The binder covers a largely helical surface of a bacterial cytoplasmic protein, where leucines, isoleucine, methionine and phenylalanine lie among charged and polar side chains. It is a nanobody, with three variable loops (CDR1, CDR2 and CDR3) on a supporting framework.

Target sequence: MTNDPLSPDHGFMLDLVHTRMPFGRYAGRRLIDLPEPYLVWFAGQGFPEGRLGRMLQSVYEIKVNGLEHLLEPLRNVKKE

Starting nanobody: QVQLQESGGGLVQAGGSLRLSCAASGTISSGETWGWYRQAPGKEREFVAAISLGPLASYADSVKGRFTISRDNAKNTVYLQMNSLKPEDTAVYYCAVLQYIRSRDKLKVYWGQGTQVTVSS

Backbone model:
């Protein structure tokens, strides 16, 4: 939860767009740029626990619904 | 729960204009990302426009300069202003929203039912 009373709550969405995979074949790649087959593999075996897993699940759902273009406006927003 | 209701579709002559609306029920913060997709008969659904963080917008190349997405936070509504319409813009236009669900710390996807736009030559 953000404590900034003047800012909209975009924390999860910005984290989703800017977080990079911390391990595995695609370590260092933005989560939103992971190949869909890799995310399908996680869906089959289970996503990691915690916030990373919730972000990966969200990216998976965005990609399988064909909605990744909705994230393009946020790609270049600086995270403070 | 969020429900999306599109409106503003119809029949228009080439070169004309239409304004689509997508109104959301329930509480939607200014942080959600909204977009428009369209699907013509026999074709796959394609991206048209997205808006996030208020003024931040993105457009498909085929509509850039002709279409403008905008948002009225007070009305929980997103608009698509379509100018200089062409027959190839004929499609069902769908609104979509990515909503952050705080209790689950995840995004959820919502789609509208679609509104038909027909551009006659």
């Amino acid at each position: 939860m953000t404590n900034d009373p003047l800012s909209p709550d975009h924390g999860f969405m910005l984290d989703l767009v800017h977080t990079r995979m911390p391990f595995g074949r695609y370590a260092g790649r933005r989560l939103i740029d992971l190949p869909e087959p890799y995310l399908v593999w996680f869906a089959g075996q289970g996503f990691p626990e915690g916030r990373l897993g919730r972000m990966l699940q969200s990216v998976y759902e965005i990609k399988v619904n064909g909605l990744e273009h909705l994230l393009e406006p946020l790609r270049n927003v600086k995270k403070e | 729960q969020v429900q999306l209701q599109e409106s503003g579709g119809g029949l228009v002559q080439a070169g004309g204009s239409l304004r689509l609306s997508c109104a959301a029920s329930g509480t939607i913060s200014s942080g959600e990302t909204w977009g428009w997709y369209r699907q013509a008969p026999g074709k796959e659904r394609e991206f048209v426009a997205a808006i996030s963080l208020g003024p931040l917008a993105s457009y498909a190349d085929s509509v850039k300069g002709r279409f403008t997405i905008s948002r009225d936070n007070a009305k929980n509504t997103v608009y698509l202003q379509m100018n200089s319409l062409k027959p190839e813009d004929t499609a069902v236009y769908y609104c979509a929203v990515l909503q952050y669900i705080r209790s689950r710390d995840k995004l959820k996807v919502y789609w509208g039912q679609g509104t038909q736009v027909t551009v006659s030559s």

Residues are numbered sequentially along each chain, without an antibody numbering scheme. All structures and binding outcomes here come from computation rather than measurement. Every swap is made in the nanobody, and each design is built on and compared with the working design, the best so far.

## Design 1

Ser58→Ala in CDR2, with Leu98→Tyr and Asp105→Ile in CDR3, is predicted to impair binding severely. In the starting nanobody, Ser58 rests on target Pro73, Leu98 nestles against target Ile62, Leu70 and Leu71, and Asp105 forms salt bridges with target Arg51 and Arg54. The variant cannot be placed reliably, so its contacts are unknown. Tyrosine may crowd the hydrophobic patch, though the lost charge could also matter.

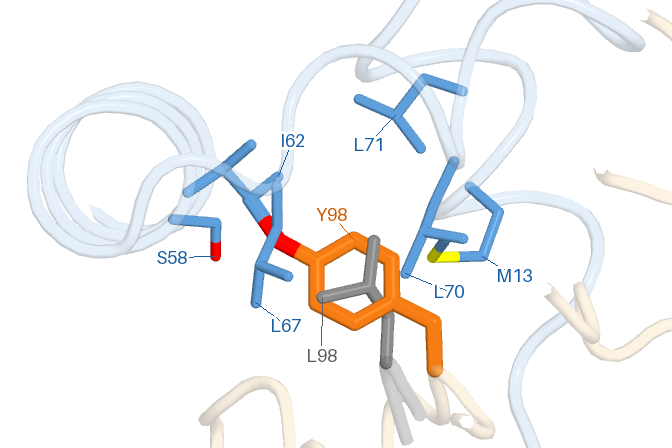
Leu98→Tyr near target Ile62, Leu70 and Leu71, with the old side chain gray, the new one orange and target residues blue. The close-ups each come from a single predicted structure, whose polar contacts are dashed; the discussion ignores those that don't recur across predictions.

## Design 2

Ser58→Arg and Asp105→Gly are predicted to be harmless together, but bring no gain. The longer Arg58 reaches target Glu72 as well as Pro73. Gly105 gives up the salt bridges and the contact with target Phe12, and framework Tyr37 loses its hydrogen bond to the target's Gly66 backbone. The salt bridges thus appear dispensable, unless Arg58 compensates. The starting nanobody remains the working design.

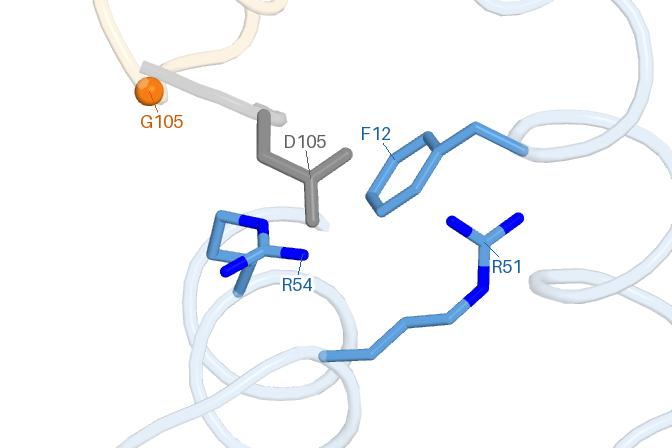
Asp105→Gly beside target Phe12, Arg51 and Arg54.

## Design 3

With Leu56→Val in CDR2 and Leu98→Asn and Leu107→Trp in CDR3, the nanobody is expected to be a much weaker binder. Leu56 only grazes the target, whereas Leu107 lies against target Phe12, Met13, Leu16 and Ser58. No dependable complex emerges. A polar amide at 98 and a bulky ring at 107 are both plausible causes, since each replaces a well-packed leucine.

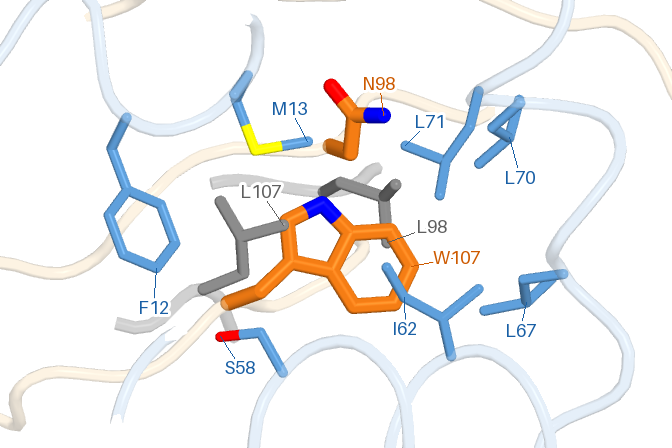
Leu107→Trp and Leu98→Asn among target Phe12, Met13, Ile62 and Leu70.

## Design 4

Thr33→Ile in CDR1, Leu53→Trp in CDR2 and Lys106→Arg in CDR3 are predicted to improve binding. Where threonine met only target Leu70, isoleucine also reaches Met13 and Leu74. Trp53 keeps target His10 and Leu74 and trades Val77 for Met13 and Leu14, while Arg106 makes little contact. Fuller coverage of nonpolar surface probably explains the gain, although no swap is tested alone. All three enter the working design.

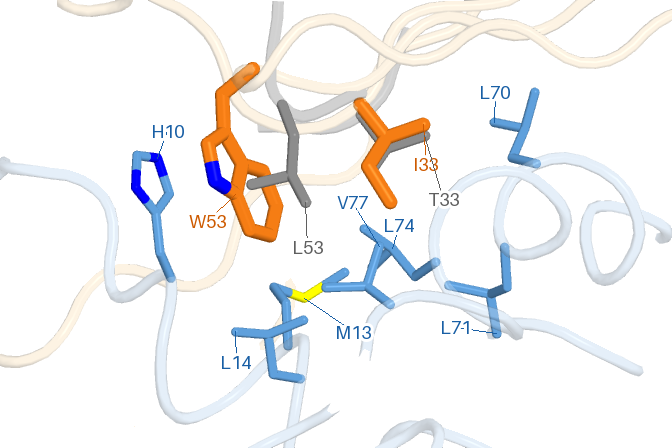
Leu53→Trp and Thr33→Ile against target His10, Met13, Leu14, Leu70 and Leu74.

## Design 5

The CDR3 swaps Tyr100→Gln, Arg102→Lys and Leu107→Phe are predicted to be harmful. Gln100 keeps tyrosine's partners, target Asp9 and Phe12, but Lys102 touches Asp9 without forming arginine's salt bridge. Phe107 exchanges target Met13 for Leu16, and the binder's Leu98 loses target Ile62. The missing charge pair or a ring that disturbs nearby packing could be responsible.

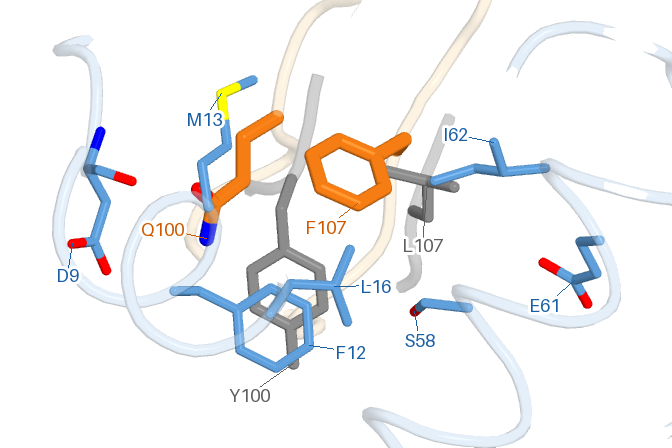
Leu107→Phe and Tyr100→Gln near target Asp9, Phe12, Leu16 and Ile62.

## Design 6

Combining Ser52→Val in CDR2 with Leu98→Asp is predicted to impair binding greatly. Val52 sits more closely on target Pro73 and Leu74 than serine does, though the binder's Ala50 loses Pro73. Asp98 merely brushes target Ile62, Leu67, Leu70 and Leu71, all of which leucine packs against. Burying a carboxylate among hydrocarbon side chains is costly, making this the likelier cause.

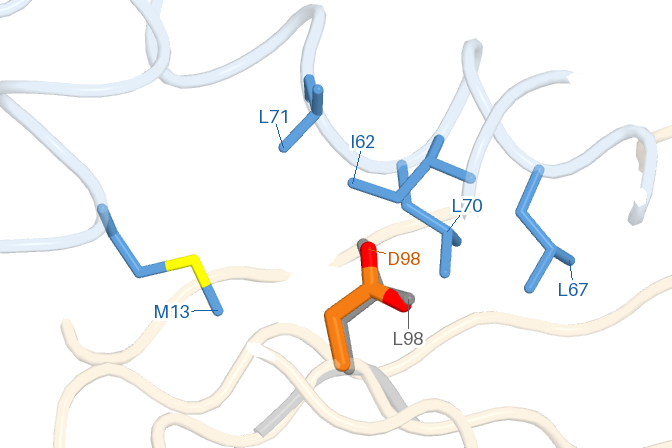
Leu98→Asp facing target Ile62, Leu67, Leu70 and Leu71.

## Design 7

Thr27→Leu and Ile33→Met in CDR1, together with Trp53→Thr, are predicted to leave binding about the same. Position 27 is peripheral with either side chain. Met33 keeps target Met13 and Leu74 while exchanging Leu70 for Pro73, and Thr53 replaces tryptophan's broad packing with a hydrogen bond to target His10. This region seems to accept more than one solution. The working design is unchanged.

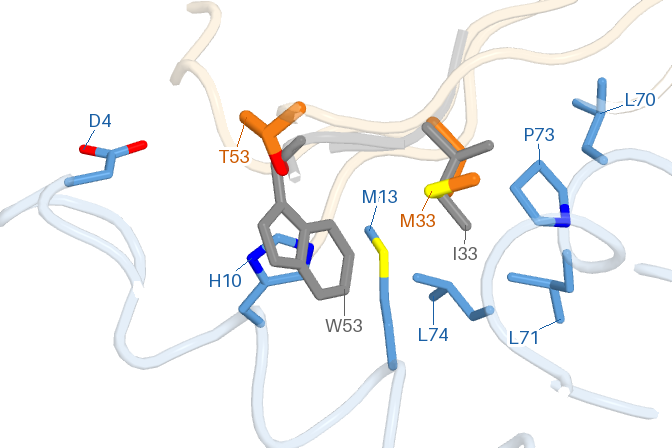
Ile33→Met and Trp53→Thr near target His10, Met13, Pro73 and Leu74.

## Design 8

A nanobody carrying Gly31→Trp in CDR1, Tyr100→Phe and Leu107→Tyr is expected to be a weaker binder. Trp31 gains contact with target His10, and Phe100 leaves target Asp9 for Met13 and Leu16 while keeping Phe12. Tyr107 loses target Met13 and Ser58 and lies against Glu61 and Ile62. As in design 5, the binder's Leu98 loses Ile62, suggesting that a ring at 107 interferes with its neighbor.

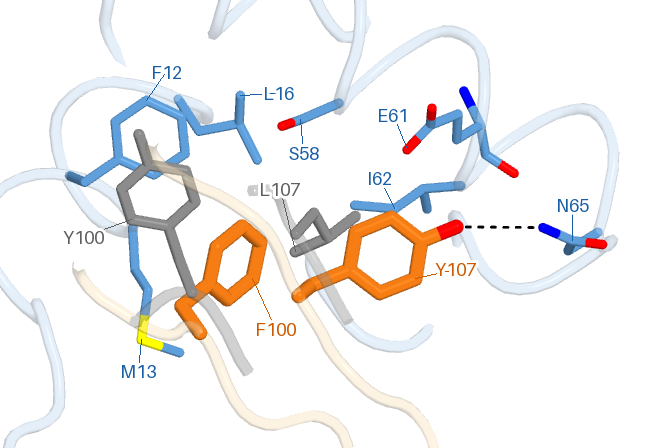
Leu107→Tyr and Tyr100→Phe near target Phe12, Met13, Glu61 and Ile62.

## Design 9

Two CDR3 swaps, Asp105→Gly and Val109→Gly, are predicted to be helpful. The salt bridge from position 105 to target Arg54 gives way to a backbone hydrogen bond. Gly109 surrenders most of valine's contact with target Leu67, but framework Trp111 gains a hydrogen bond to the target's Asn65 backbone. Removing side chains may let the loop settle closer. Asp105→Gly brought no predicted gain in design 2, so its partner or the surrounding sequence probably matters. Both glycines are carried forward.

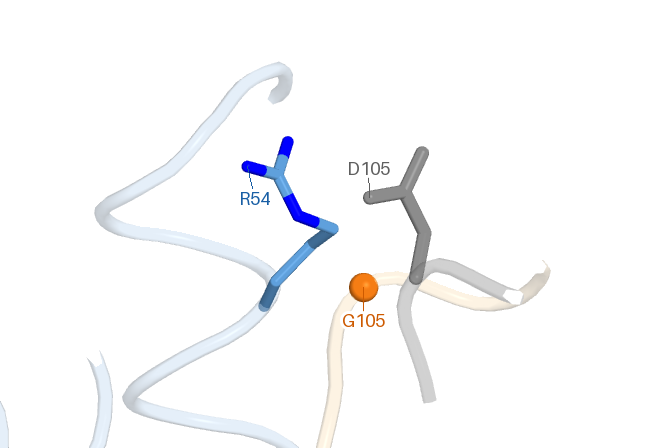
Asp105→Gly next to target Arg54.

## Design 10

Trp34→Met in CDR1, Leu56→Asp and Leu107→Val are predicted to improve binding. Position 34 hardly meets the target before or after, while Asp56 lies closer to target Pro73 and Val77 than leucine does. Val107 retains target Phe12, Met13 and Ser58, including the backbone hydrogen bond to Ser58, and adds Leu16 and Ile62. The binder's Arg106 also comes to rest on target Arg54. A compact branched side chain may seat the loop better, though the credit cannot be separated. This becomes the working design.

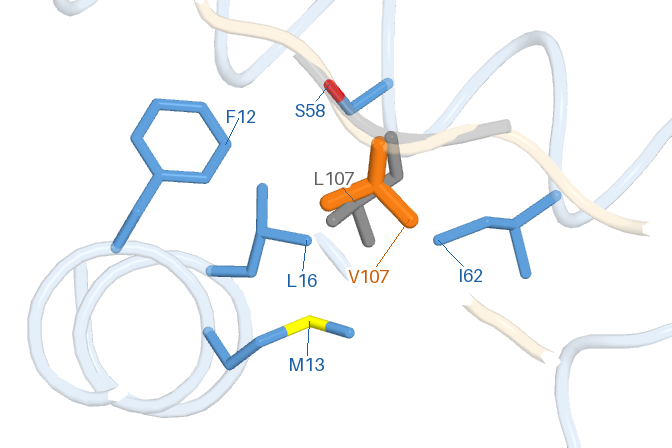
Leu107→Val among target Phe12, Met13, Leu16, Ser58 and Ile62.

## Design 11

Gly109→Leu and Tyr110→Phe, neighbors in CDR3, are predicted to impair binding. Leucine adds packing against target Ile62, Asn65 and Leu67, and Phe110 loses a marginal contact with Leu67. Further along the loop, however, Gly105 and Arg106 lose their hydrogen bonds to target Arg54 and Gln57, respectively. Bulk at 109 may gain local contact at the price of displacing the loop.

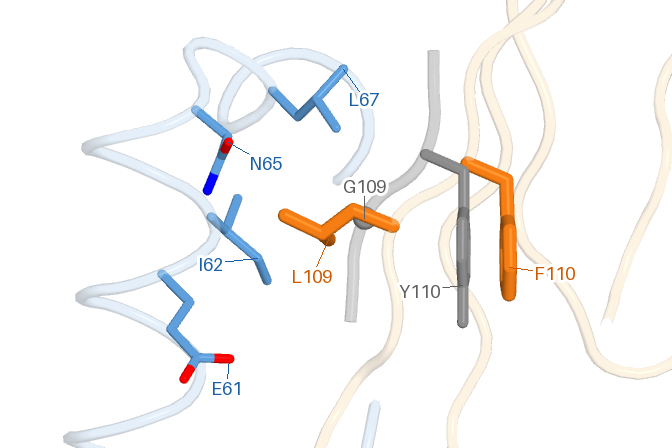
Gly109→Leu and Tyr110→Phe near target Ile62, Asn65 and Leu67.

## Design 12

No real change in binding is predicted for Ser58→Lys with the CDR3 swap Gln99→Asn. Lysine touches target Glu72 and Pro73, as serine now does, without forming a salt bridge. Asn99 loses a faint contact with target Met13. The binder's Arg102 also loses its salt bridge to target Asp9, which suggests that this pair is not essential. Neither swap is kept.

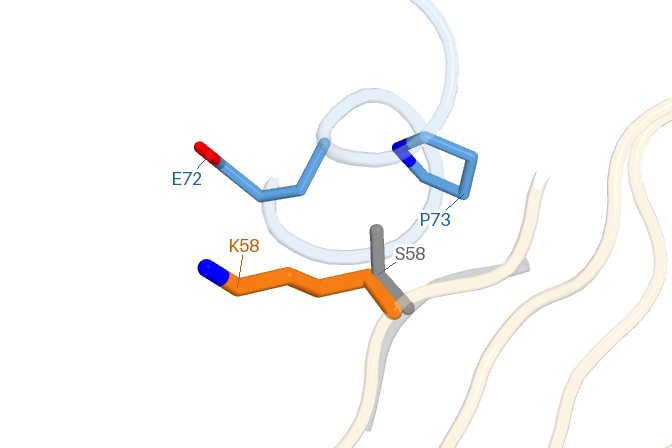
Binder Ser58→Lys beside target Glu72 and Pro73.

## Design 13

Ile28→Leu in CDR1, combined with Ser58→Lys and Gln99→Asn, is predicted to be harmless, with no benefit either. Neither side chain at 28 holds on to the target, Lys58 keeps serine's partners, and Asn99 just skims target Met13. The resemblance to design 12 fits a conservative swap outside the interface, and the working design stands.

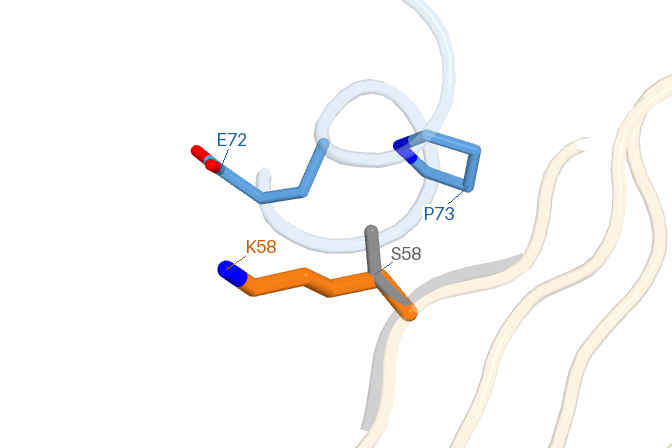
Binder Ser58→Lys against target Glu72 and Pro73.

## Design 14

Gly31→Thr and Gly105→Thr are predicted to have little effect on binding. Thr31 makes firmer contact with target His10. Thr105 packs against target Phe12 and Arg54, but glycine's backbone hydrogen bond disappears, as does the binder Arg106 contact with Arg54. Gains and losses apparently cancel, and the working design keeps its glycines.

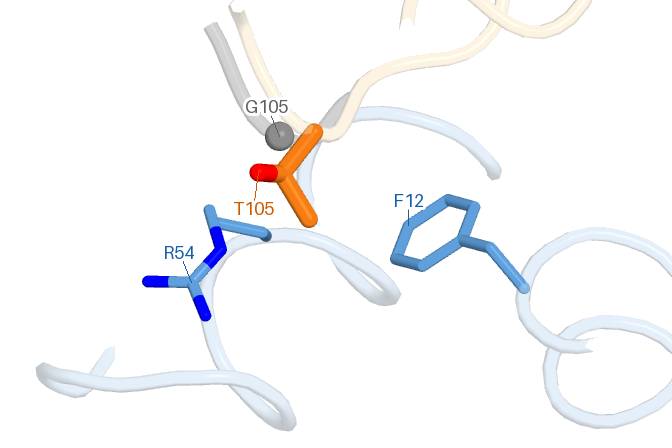
Gly105→Thr beside target Phe12 and Arg54.

## Design 15

Ala96→Trp and Tyr110→Ile, at opposite ends of CDR3, are predicted to be very harmful. Alanine only grazes target Leu67 and Leu70; tryptophan presses on Leu70, and the nanobody shifts on the target. Framework Tyr37 loses target Leu67 and its hydrogen bond to Gly66, and the binder's Ile33 loses Leu70. Since position 110 makes little contact in either form, the large ring probably acts as a wedge.

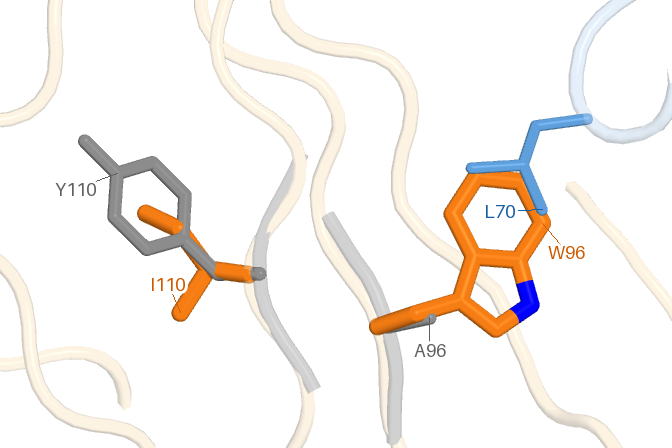
Ala96→Trp and Tyr110→Ile with target Leu70, the old binder laid onto the new pose.

## Design 16

With Ile28→Leu and Ser30→Met in CDR1, the nanobody is expected to bind about as well as before. Position 28 stays clear of the target. The backbone hydrogen bond from position 30 to target His10 is lost, while the binder's Ser29 gains a hydrogen bond to target Asp9, perhaps an even exchange. These swaps are not carried forward.

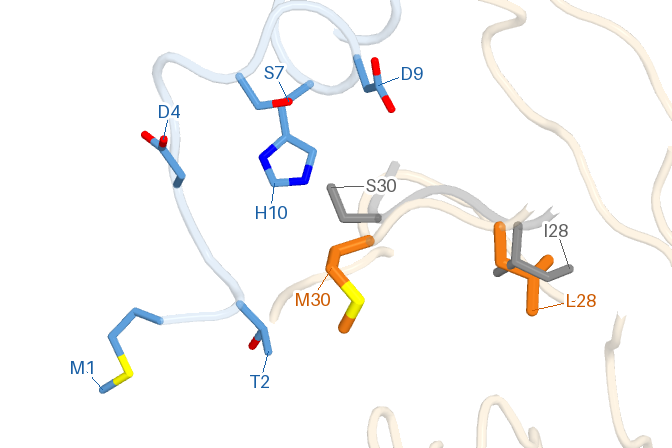
Ser30→Met and Ile28→Leu near target Thr2, Asp9 and His10.

## Design 17

Ser58→Lys, joined by Ile101→Ser and Lys108→Tyr in CDR3, is predicted to be neutral. Lys58 again meets target Glu72 and Pro73, and positions 101 and 108 make no lasting contact before or after. The binder's Arg106 loses target Arg54 and Gln57 at no evident cost, so those losses alone may not explain design 11. The working design stays.

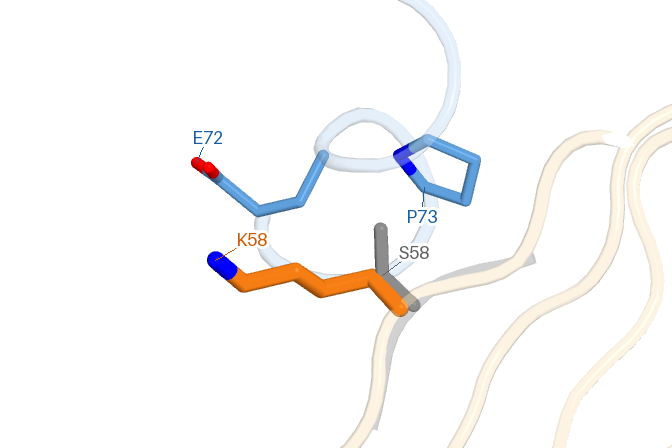
Binder Ser58→Lys next to target Glu72 and Pro73.

## Design 18

Gly31→Asn, Leu98→Gln and Gly109→Asp are predicted to impair binding sharply. The two glycines only skirt the target, whereas Leu98 fills its hydrophobic patch. The variant has no reliable placement to inspect. A polar residue at 98 is a likely cause, in keeping with designs 3 and 6, but a charge at 109, near target Leu67, may contribute.

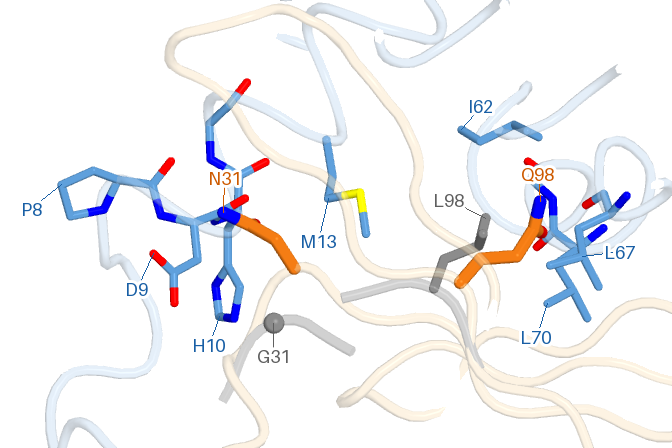
Leu98→Gln and Gly31→Asn, with the variant laid onto the earlier design's pose, near target His10, Ile62, Leu67, Leu70 and Leu71.

## What the target asks of a binder

Design 10 is the best overall and is expected to be a much stronger binder than the starting nanobody. It carries Thr33→Ile, Trp34→Met, Leu53→Trp, Leu56→Asp, Asp105→Gly, Lys106→Arg, Leu107→Val and Val109→Gly.

Final nanobody: QVQLQESGGGLVQAGGSLRLSCAASGTISSGEIMGWYRQAPGKEREFVAAISWGPDASYADSVKGRFTISRDNAKNTVYLQMNSLKPEDTAVYYCAVLQYIRSRGRVKGYWGQGTQVTVSS

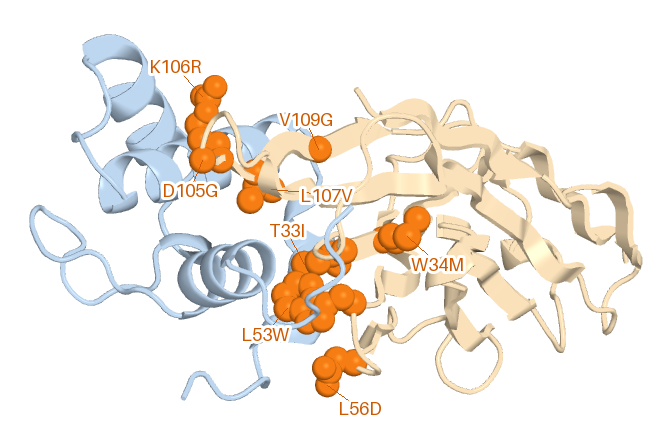
The whole final complex, with the target pale blue, the binder pale orange and side chains that differ from the start as orange spheres.

The predictions favor a closely fitted hydrophobic center. Binder Leu98 covers target Ile62, Leu67, Leu70 and Leu71, and every design replacing it fares far worse, although always with other swaps present. Beside it, a compact aliphatic residue at 107, valine in the best design, suits target Phe12, Met13, Leu16 and Ile62. Ile33 and Trp53 extend the coverage across target Met13 and Leu74, with methionine and threonine a workable alternative pair. Framework Tyr37 and Trp111 flank target Leu67 and hydrogen-bond to the nearby backbone.

The predictions also favor small residues at binder positions 96 and 109, and glycine or threonine serves at 105. Positions 28, 58, 101 and 108 tolerate change, and the salt bridges at the rim appear optional. The features to avoid are polar, charged or aromatic replacements for Leu98, rings at 107, and bulk at 96 or 109 that may push the nanobody out of place.